Editing a nanobody against a DUF3303 protein

The target was a DUF3303 domain-containing protein from Desulfobotulus.

Target sequence: MQNIEIIRICAFNEASREEAVIKAREVIETCHNGGEGVAIWTSTDQSTDMLILLKRKGDIPIKSYSMEGLQIADYFSRFGWISHSLWQDIAPMEEKTSG

Starting nanobody, numbered sequentially along the chain: DVQLVESGGGLVQAGGSLRVSCAASGRTDSSYAMGWFRQAPGKEREFVAAIYWSIGITYYADSVKGRFTISRDSAKNTVYLQMNSLKPEDTAVYYCAASRTLNSDEVGLTGTYAYWGQGTQVTVSS

Folding the sequences together gives this model.
């Protein structure tokens, strides 16, 4: 089962999104886990929009934001509107058991 | 629940360098940020620097930008403040602080920080 945590940033303008992308790349470098499981996406049709995706480990559904996610959402609110959400893969990995 | 102990203060000549450290113990895994503040005699405690514990983003007061560097060692639960190009006006007691929550607009406010160390004296002579 795969879980992701998404911080969506709707930046105030294109310049704010550019600044946010630069800072997001810095977070990957300065994060205590070396940025493992962090991805940055920019929207191709909404020039003010981007995502920071955090891969969440574990086989159970996540119900709470990570400390990293909370800090990212807090810091990046300076660039625009933030939507912070948790997501689960609905295509189950069937466990092969002979029982 | 968090205990903070500063060390590394002392006397240094202007233009010199000094590193102060803050060792954290207790329930440090719930802290959003660690920071350094300073207080000169007769003045209010002022913000120096802070670091987000998990993501490593740093903040600096304008008066120290380019001269001071905050860093952390997660394995040792320790925050450092490297102070270069020291000036007499940097003379103060330096306090380590830890937050349980953080609003980035409030990182420089003492009220954001729930836990405080006892302070370490830094004296810069001309």
């Amino acid at each position: 089962m795969q879980n992701i945590e998404i911080i969506r940033i709707c930046a105030f303008n294109e310049a704010s999104r550019e600044e946010a992308v630069i800072k997001a790349r810095e977070v990957i470098e300065t994060c205590h886990n070396g940025g493992e499981g962090v991805a940055i996406w920019t929207s191709t049709d909404q020039s003010t929009d981007m995502l920071i995706l955090l891969k969440r480990k574990g086989d159970i559904p996540i119900k709470s934001y990570s400390m990293e996610g909370l800090q990212i959402a807090d810091y990046f609110s300076r660039f625009g509107w933030i939507s912070h959400s948790l997501w689960q893969d609905i295509a189950p990995m069937e466990e092969k058991t002979s029982g | 629940d968090v205990q903070l102990v500063e060390s590394g203060g002392g006397l240094v000549q202007a233009g010199g360098s000094l590193r102060v450290s803050c060792a954290a113990s207790g329930r440090t895994d719930s802290s959003y940020a660690m920071g350094w503040f300073r207080q000169a005699p007769g003045k209010e405690r002022e913000f120096v620097a802070a670091i987000y514990w998990s993501i490593g983003i740093t903040y600096y007061a304008d008066s120290v930008k380019g001269r001071f560097t905050i860093s952390r060692d997660s394995a040792k639960n320790t925050v450092y403040l490297q102070m270069n190009s020291l000036k007499p006006e940097d003379t103060a007691v330096y306090y380590c602080a830890a937050s349980r929550t953080l609003n980035s607009d409030e990182v420089g406010l003492t009220g954001t920080y729930a836990y405080w160390g006892q302070g370490t004296q830094v004296t810069v002579s001309s």

All structures and binding effects described here were computed, and none was measured.

The first mutant was Y32H+Y59M. Tyr32, in the binder's CDR1 loop, had rested on the target's Met67, Leu70 and Gln71, while Tyr59 in CDR2 had touched Tyr75 and hydrogen-bonded to Arg78. The mutant's predicted affinity increased, and it became the reference, the design on which further edits were made. Binder His32 kept the Leu70 contact and a backbone hydrogen bond to Gln71, Met59 only grazed its neighbours, and binder Ser54 gained a hydrogen bond to Gln71. That bond may have helped, since the thinner contacts at the edited sites did not explain the gain.

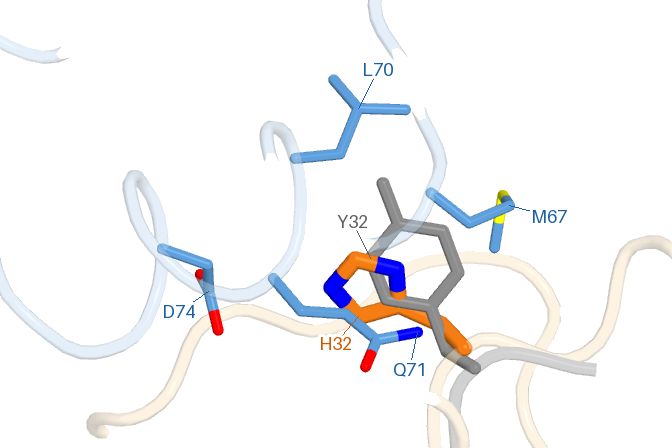
Y32H, with the old side chain gray, the new one orange, and target Met67, Leu70, Gln71 and Asp74 blue. Here and below, any dashes link polar atoms that lie close in one sampled model; a bond that most other predictions lack is treated as absent in the text.

H32M+S54R+N103H replaced binder His32 on target Leu70, CDR2's Ser54 beside Met67, Glu68 and Gln71, and CDR3's Asn103 near Asp74. The prediction flagged little change in affinity, so the reference stayed. Met32 packed more broadly, Arg54 formed a salt bridge with Glu68, and His103 made a backbone hydrogen bond to Asp74. The cost of ordering flexible side chains may have offset these additions.

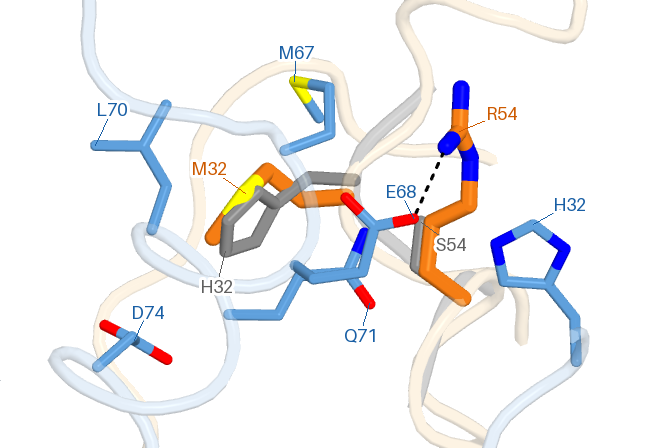
S54R and H32M with target His32, Met67, Glu68, Leu70, Gln71 and Asp74.

D29G+S31A+G56R altered the rim, where CDR1's Asp29 and Ser31 had brushed target Met67 and CDR2's Gly56 had brushed Thr30. The set appeared detrimental to predicted binding. The new residues remained peripheral, but hydrogen bonds vanished from binder Ser54 to target His32 and from binder Ile55 and Arg72 to target Thr30. Glycine permits unusual backbone angles, so replacing Gly56 may have distorted CDR2.

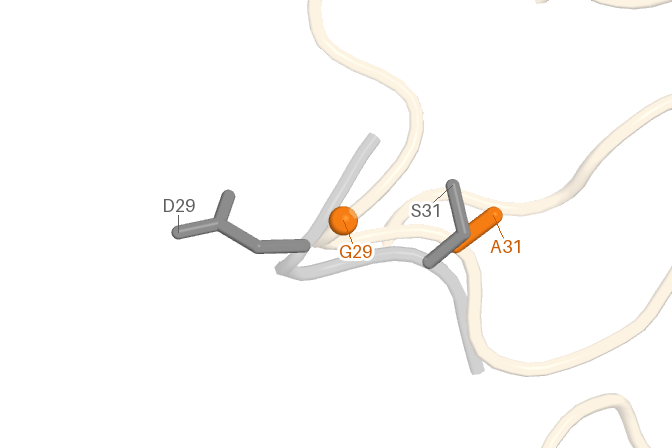
S31A and D29G, with no target residue close enough to draw.

I55N+I57M changed two CDR2 isoleucines. Ile55 had nestled among target Val27, Glu68, Gln71 and Ile72, and Ile57 against Lys23, Val27 and Tyr75. What the pair produced was far weaker predicted binding. The mutant could not be placed reliably, leaving its contacts unknown. Putting polar asparagine against the hydrophobic Val27 and Ile72 was a plausible cause.

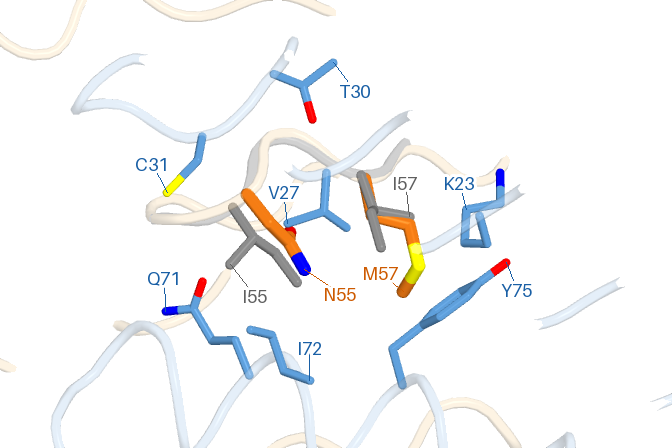
I55N and I57M laid onto the earlier pose, with target Lys23, Val27, Thr30, Cys31, Gln71, Ile72 and Tyr75.

S54T+I57N replaced Ser54, whose backbone had paired with that of target His32, and Ile57, which had covered target Val27 and Tyr75. Once these edits were in the sequence, computed affinity was far lower. No trustworthy arrangement emerged here either. Asparagine probably suited the hydrophobic patch poorly, although branched threonine might also have crowded the loop.

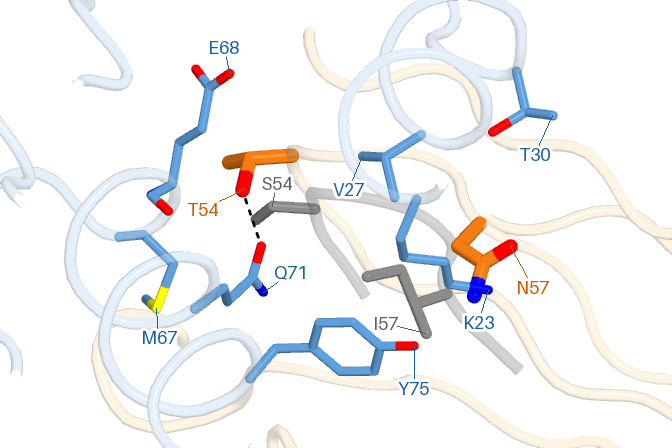
S54T and I57N with target Lys23, Val27, Thr30, Met67, Glu68, Gln71 and Tyr75.

H32Y+I55H exchanged the binder histidine on target Leu70 and the isoleucine against target Val27 and Ile72. Modelled binding was far worse than that of the reference, and the binder's position was uncertain. Because the starting design had accommodated Tyr32, suspicion fell on His55, a polar ring where an aliphatic side chain had fitted.

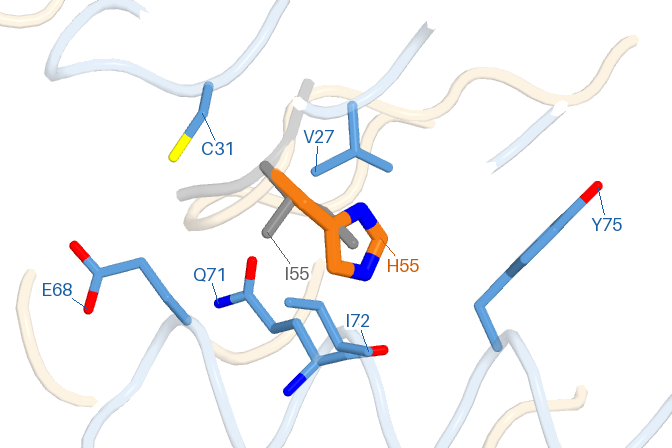
I55H laid onto the earlier pose, with target Val27, Cys31, Glu68, Gln71, Ile72 and Tyr75.

S54H came alone. Ser54 had touched target Met67 and Glu68 and hydrogen-bonded to target His32 and Gln71. The mutant's predicted affinity rose, making it the reference. His54 preserved those interactions and added packing against target His32 and Gln71. Binder His32 gained a hydrogen bond to Gln71, and the backbone of binder Ile55 paired with that of target Cys31. The ring probably filled spare room while still offering polar atoms, settling its neighbours too.

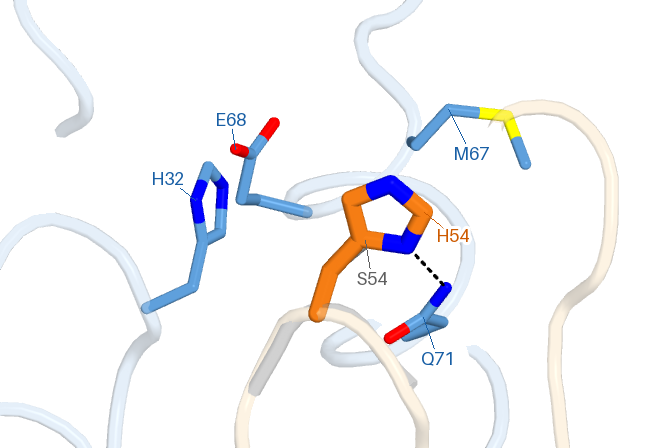
S54H with target His32, Met67, Glu68 and Gln71.

H32D+D105Y replaced binder His32, now lying against target Met67, Leu70 and Gln71, and CDR3's Asp105, which had no lasting contact. The prediction flagged a large affinity loss. Asp32 retained only the backbone bond to Gln71, Tyr105 scarcely reached target Asp74, and binder His54 and Ile55 lost hydrogen bonds. A short, charged aspartate was probably a poor cover for methionine and leucine.

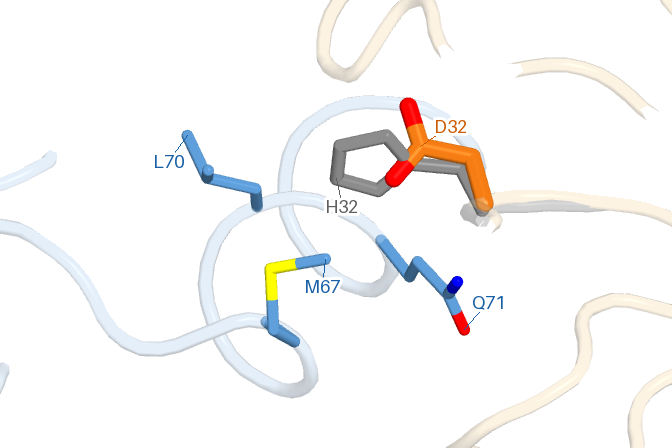
H32D with target Met67, Leu70 and Gln71.

S30G+Y52V+L102M spanned all three binder loops. Ser30 had grazed target Met67, Tyr52 had leaned on Gln71 and Tyr75 while hydrogen-bonding to Asp74, and Leu102 had contacted Leu70, Gln71 and Asp74. The combination appeared severely detrimental to modelled binding. Gly30 made no stable contact, Val52 reached only Gln71, and Met102 traded Asp74 for Met67. New polar links from CDR3 to target Arg78 did not compensate. Losing tyrosine's ring and hydroxyl was a likely contributor.

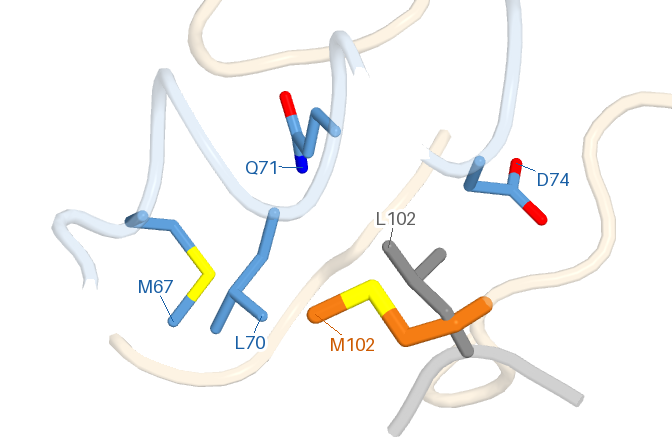
L102M with target Met67, Leu70, Gln71 and Asp74.

D29F changed a CDR1 residue that had only skimmed target Met67. What it produced was weaker predicted binding. Phe29 found no steady partner. Although CDR2 gained contacts with target Glu26 and Tyr75, binder His32 left Met67 and Leu70, and binder Tyr52 lost its bond to Asp74. This suggested that a peripheral edit had shifted how the whole binder sat.

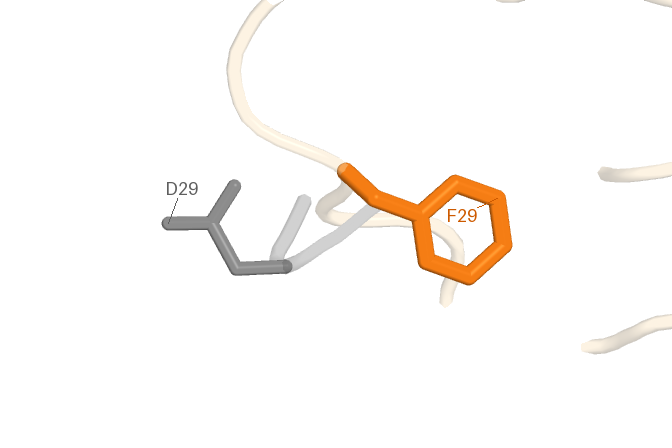
D29F, with the old binder laid onto the new pose and no target residue close enough to draw.

G56A+L102M+D105N replaced binder Gly56 near target Thr30, Leu102 on target Leu70, Gln71 and Asp74, and the unengaged Asp105. With these edits in place, expected affinity was much lower. Ala56 stayed marginal, Met102 merely brushed Asp74, Asn105 remained free, and binder His54 came away from target His32. Both L102M and the loss of Gly56 had featured in earlier setbacks, but neither was tested alone.

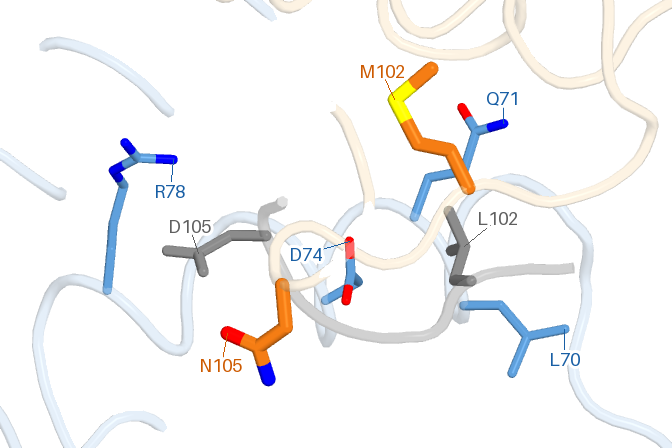
L102M and D105N with target Leu70, Gln71, Asp74 and Arg78.

H32T+H54N+M59Y removed both binder histidines, which had contacted target Met67 and Gln71, along with Met59 on target Tyr75. Predicted binding was far poorer than that of the reference. Asn54 remained well hydrogen-bonded and Tyr59 recovered the bond to target Arg78, but Thr32 kept only a backbone bond, and neither it nor Asn54 covered Met67. The lost packing seemed to outweigh the polar gains.

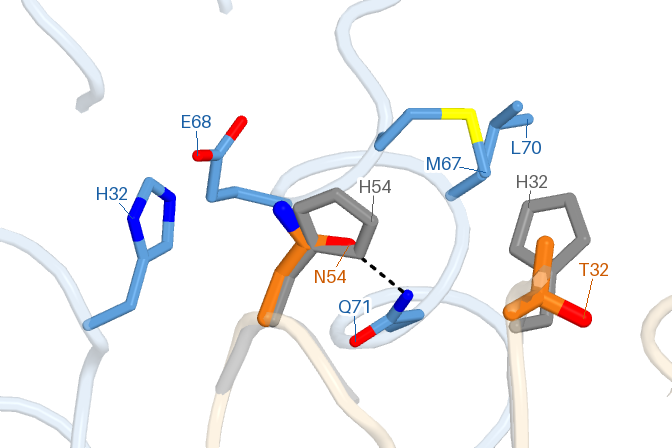
H54N and H32T with target His32, Met67, Glu68, Leu70 and Gln71.

Y52T+I55V+G56L reworked CDR2, where Tyr52 had engaged target Gln71, Asp74 and Tyr75, Ile55 had sat by Val27 and Ile72, and Gly56 had bordered Thr30. The mutant's computed affinity decreased sharply. Leu56 now pressed on Thr30, but Thr52 reached only Gln71, and Val55 lost the Gln71 packing and the backbone bonds to target Thr30 and Cys31. The smaller side chains probably underfilled the centre of the interface.

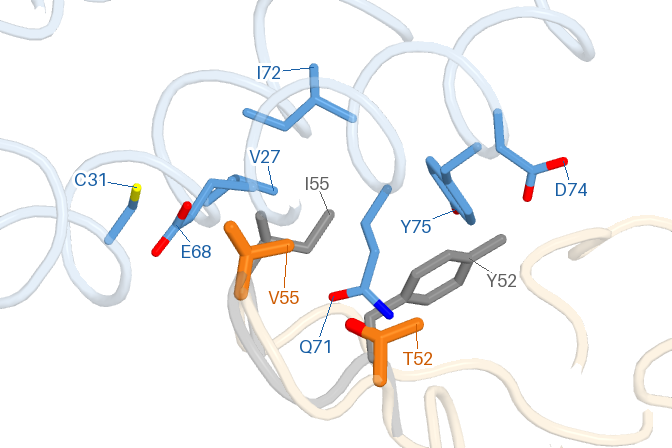
I55V and Y52T with target Val27, Cys31, Glu68, Gln71, Ile72, Asp74 and Tyr75.

D105L+E106Q neutralized two CDR3 acids, neither in steady contact with the target. The prediction flagged essentially unchanged affinity, and the reference was kept. Leu105 packed against target Asp74 and made a backbone hydrogen bond to it, while binder Leu102 let go of that residue. The exchange may have been roughly even.

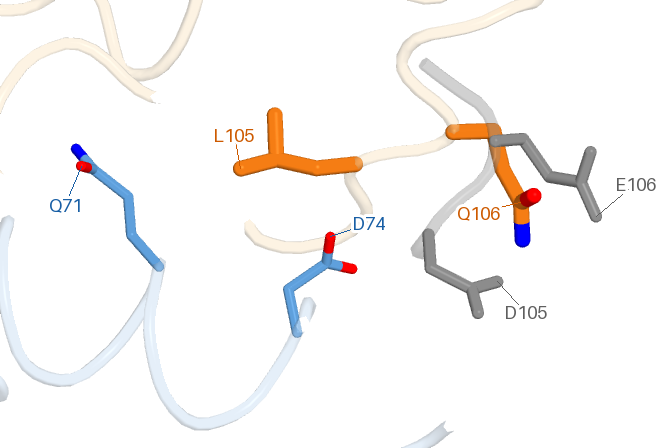
D105L and E106Q with target Gln71 and Asp74, the old binder laid onto the new pose.

D105L+E106Q+A114D repeated that pair and also replaced Ala114, another CDR3 residue without a stable target contact. The trio appeared beneficial to predicted binding and was carried forward. Leu105 again engaged target Asp74, while Gln106 and Asp114 stayed off the interface. Comparison with the preceding mutant pointed to A114D, at least in this background, though its contacts offered no explanation. An effect on loop shape or charge was possible.

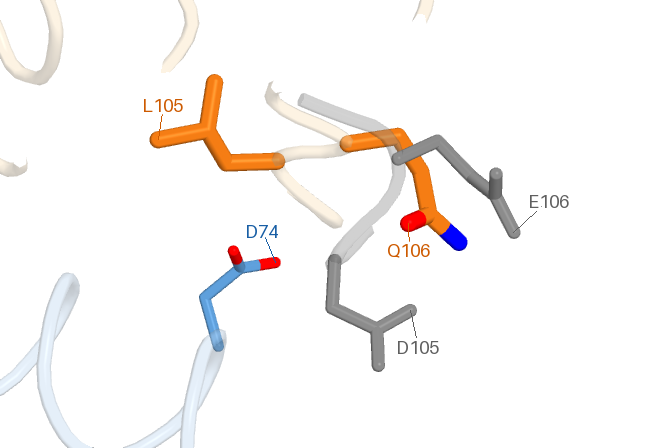
D105L and E106Q with target Asp74, the old binder laid onto the new pose.

S31M+R100L+T110E changed CDR1's Ser31, lightly touching target Met67 and Gln71, and two CDR3 residues with no persistent contact. What these edits produced was weaker modelled binding. Met31 made a backbone hydrogen bond to Gln71, and Leu100 and Glu110 found no partner. Binder His32 lost its packing on Met67 and Leu70 and a bond to Gln71, so the edits may have unseated it.

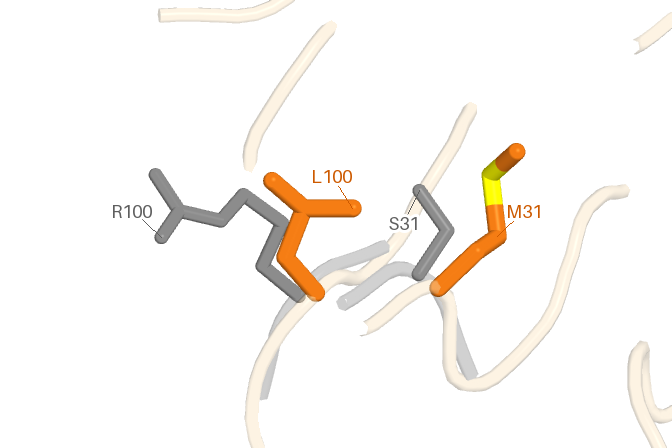
S31M and R100L, with no target residue close enough to draw.

The best design carried Y32H+S54H+Y59M+D105L+E106Q+A114D. It was predicted to bind far better than the start, with moderate confidence in its modelled interface.

Final sequence: DVQLVESGGGLVQAGGSLRVSCAASGRTDSSHAMGWFRQAPGKEREFVAAIYWHIGITMYADSVKGRFTISRDSAKNTVYLQMNSLKPEDTAVYYCAASRTLNSLQVGLTGTYDYWGQGTQVTVSS

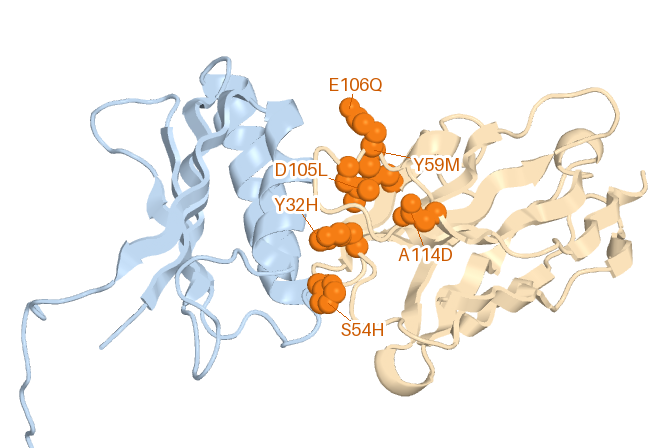
The final complex, with the target pale blue, the binder pale orange, and side chains that differ from the start as orange spheres.

Overall, the predictions favored a binder that covered the target's helical face from Met67 to Tyr75, surrounded Gln71, and made backbone hydrogen bonds with target Thr30, Cys31 and His32. Histidines at binder positions 32 and 54 supplied both packing and hydrogen bonds, though methionine and arginine there were tolerated in one combination. Tyrosine was favored at 52 for reaching target Asp74 and Tyr75, and isoleucines at 55 and 57 for the hydrophobic patch of Val27, Ile72 and Tyr75. Binder Met59, Leu102 and Leu105 added nonpolar packing, framework Arg72 held the backbone of target Thr30, and Asp114 seemed to help indirectly.

The predictions disfavored aspartate or threonine at binder position 32, smaller residues at 52, polar or shorter residues at 55, asparagine at 57, and replacement of Gly56 or Leu102, although all of that evidence came from combined edits. Phenylalanine at 29 was unfavorable by itself. New contacts at the rim did not make up for disturbing the central ones.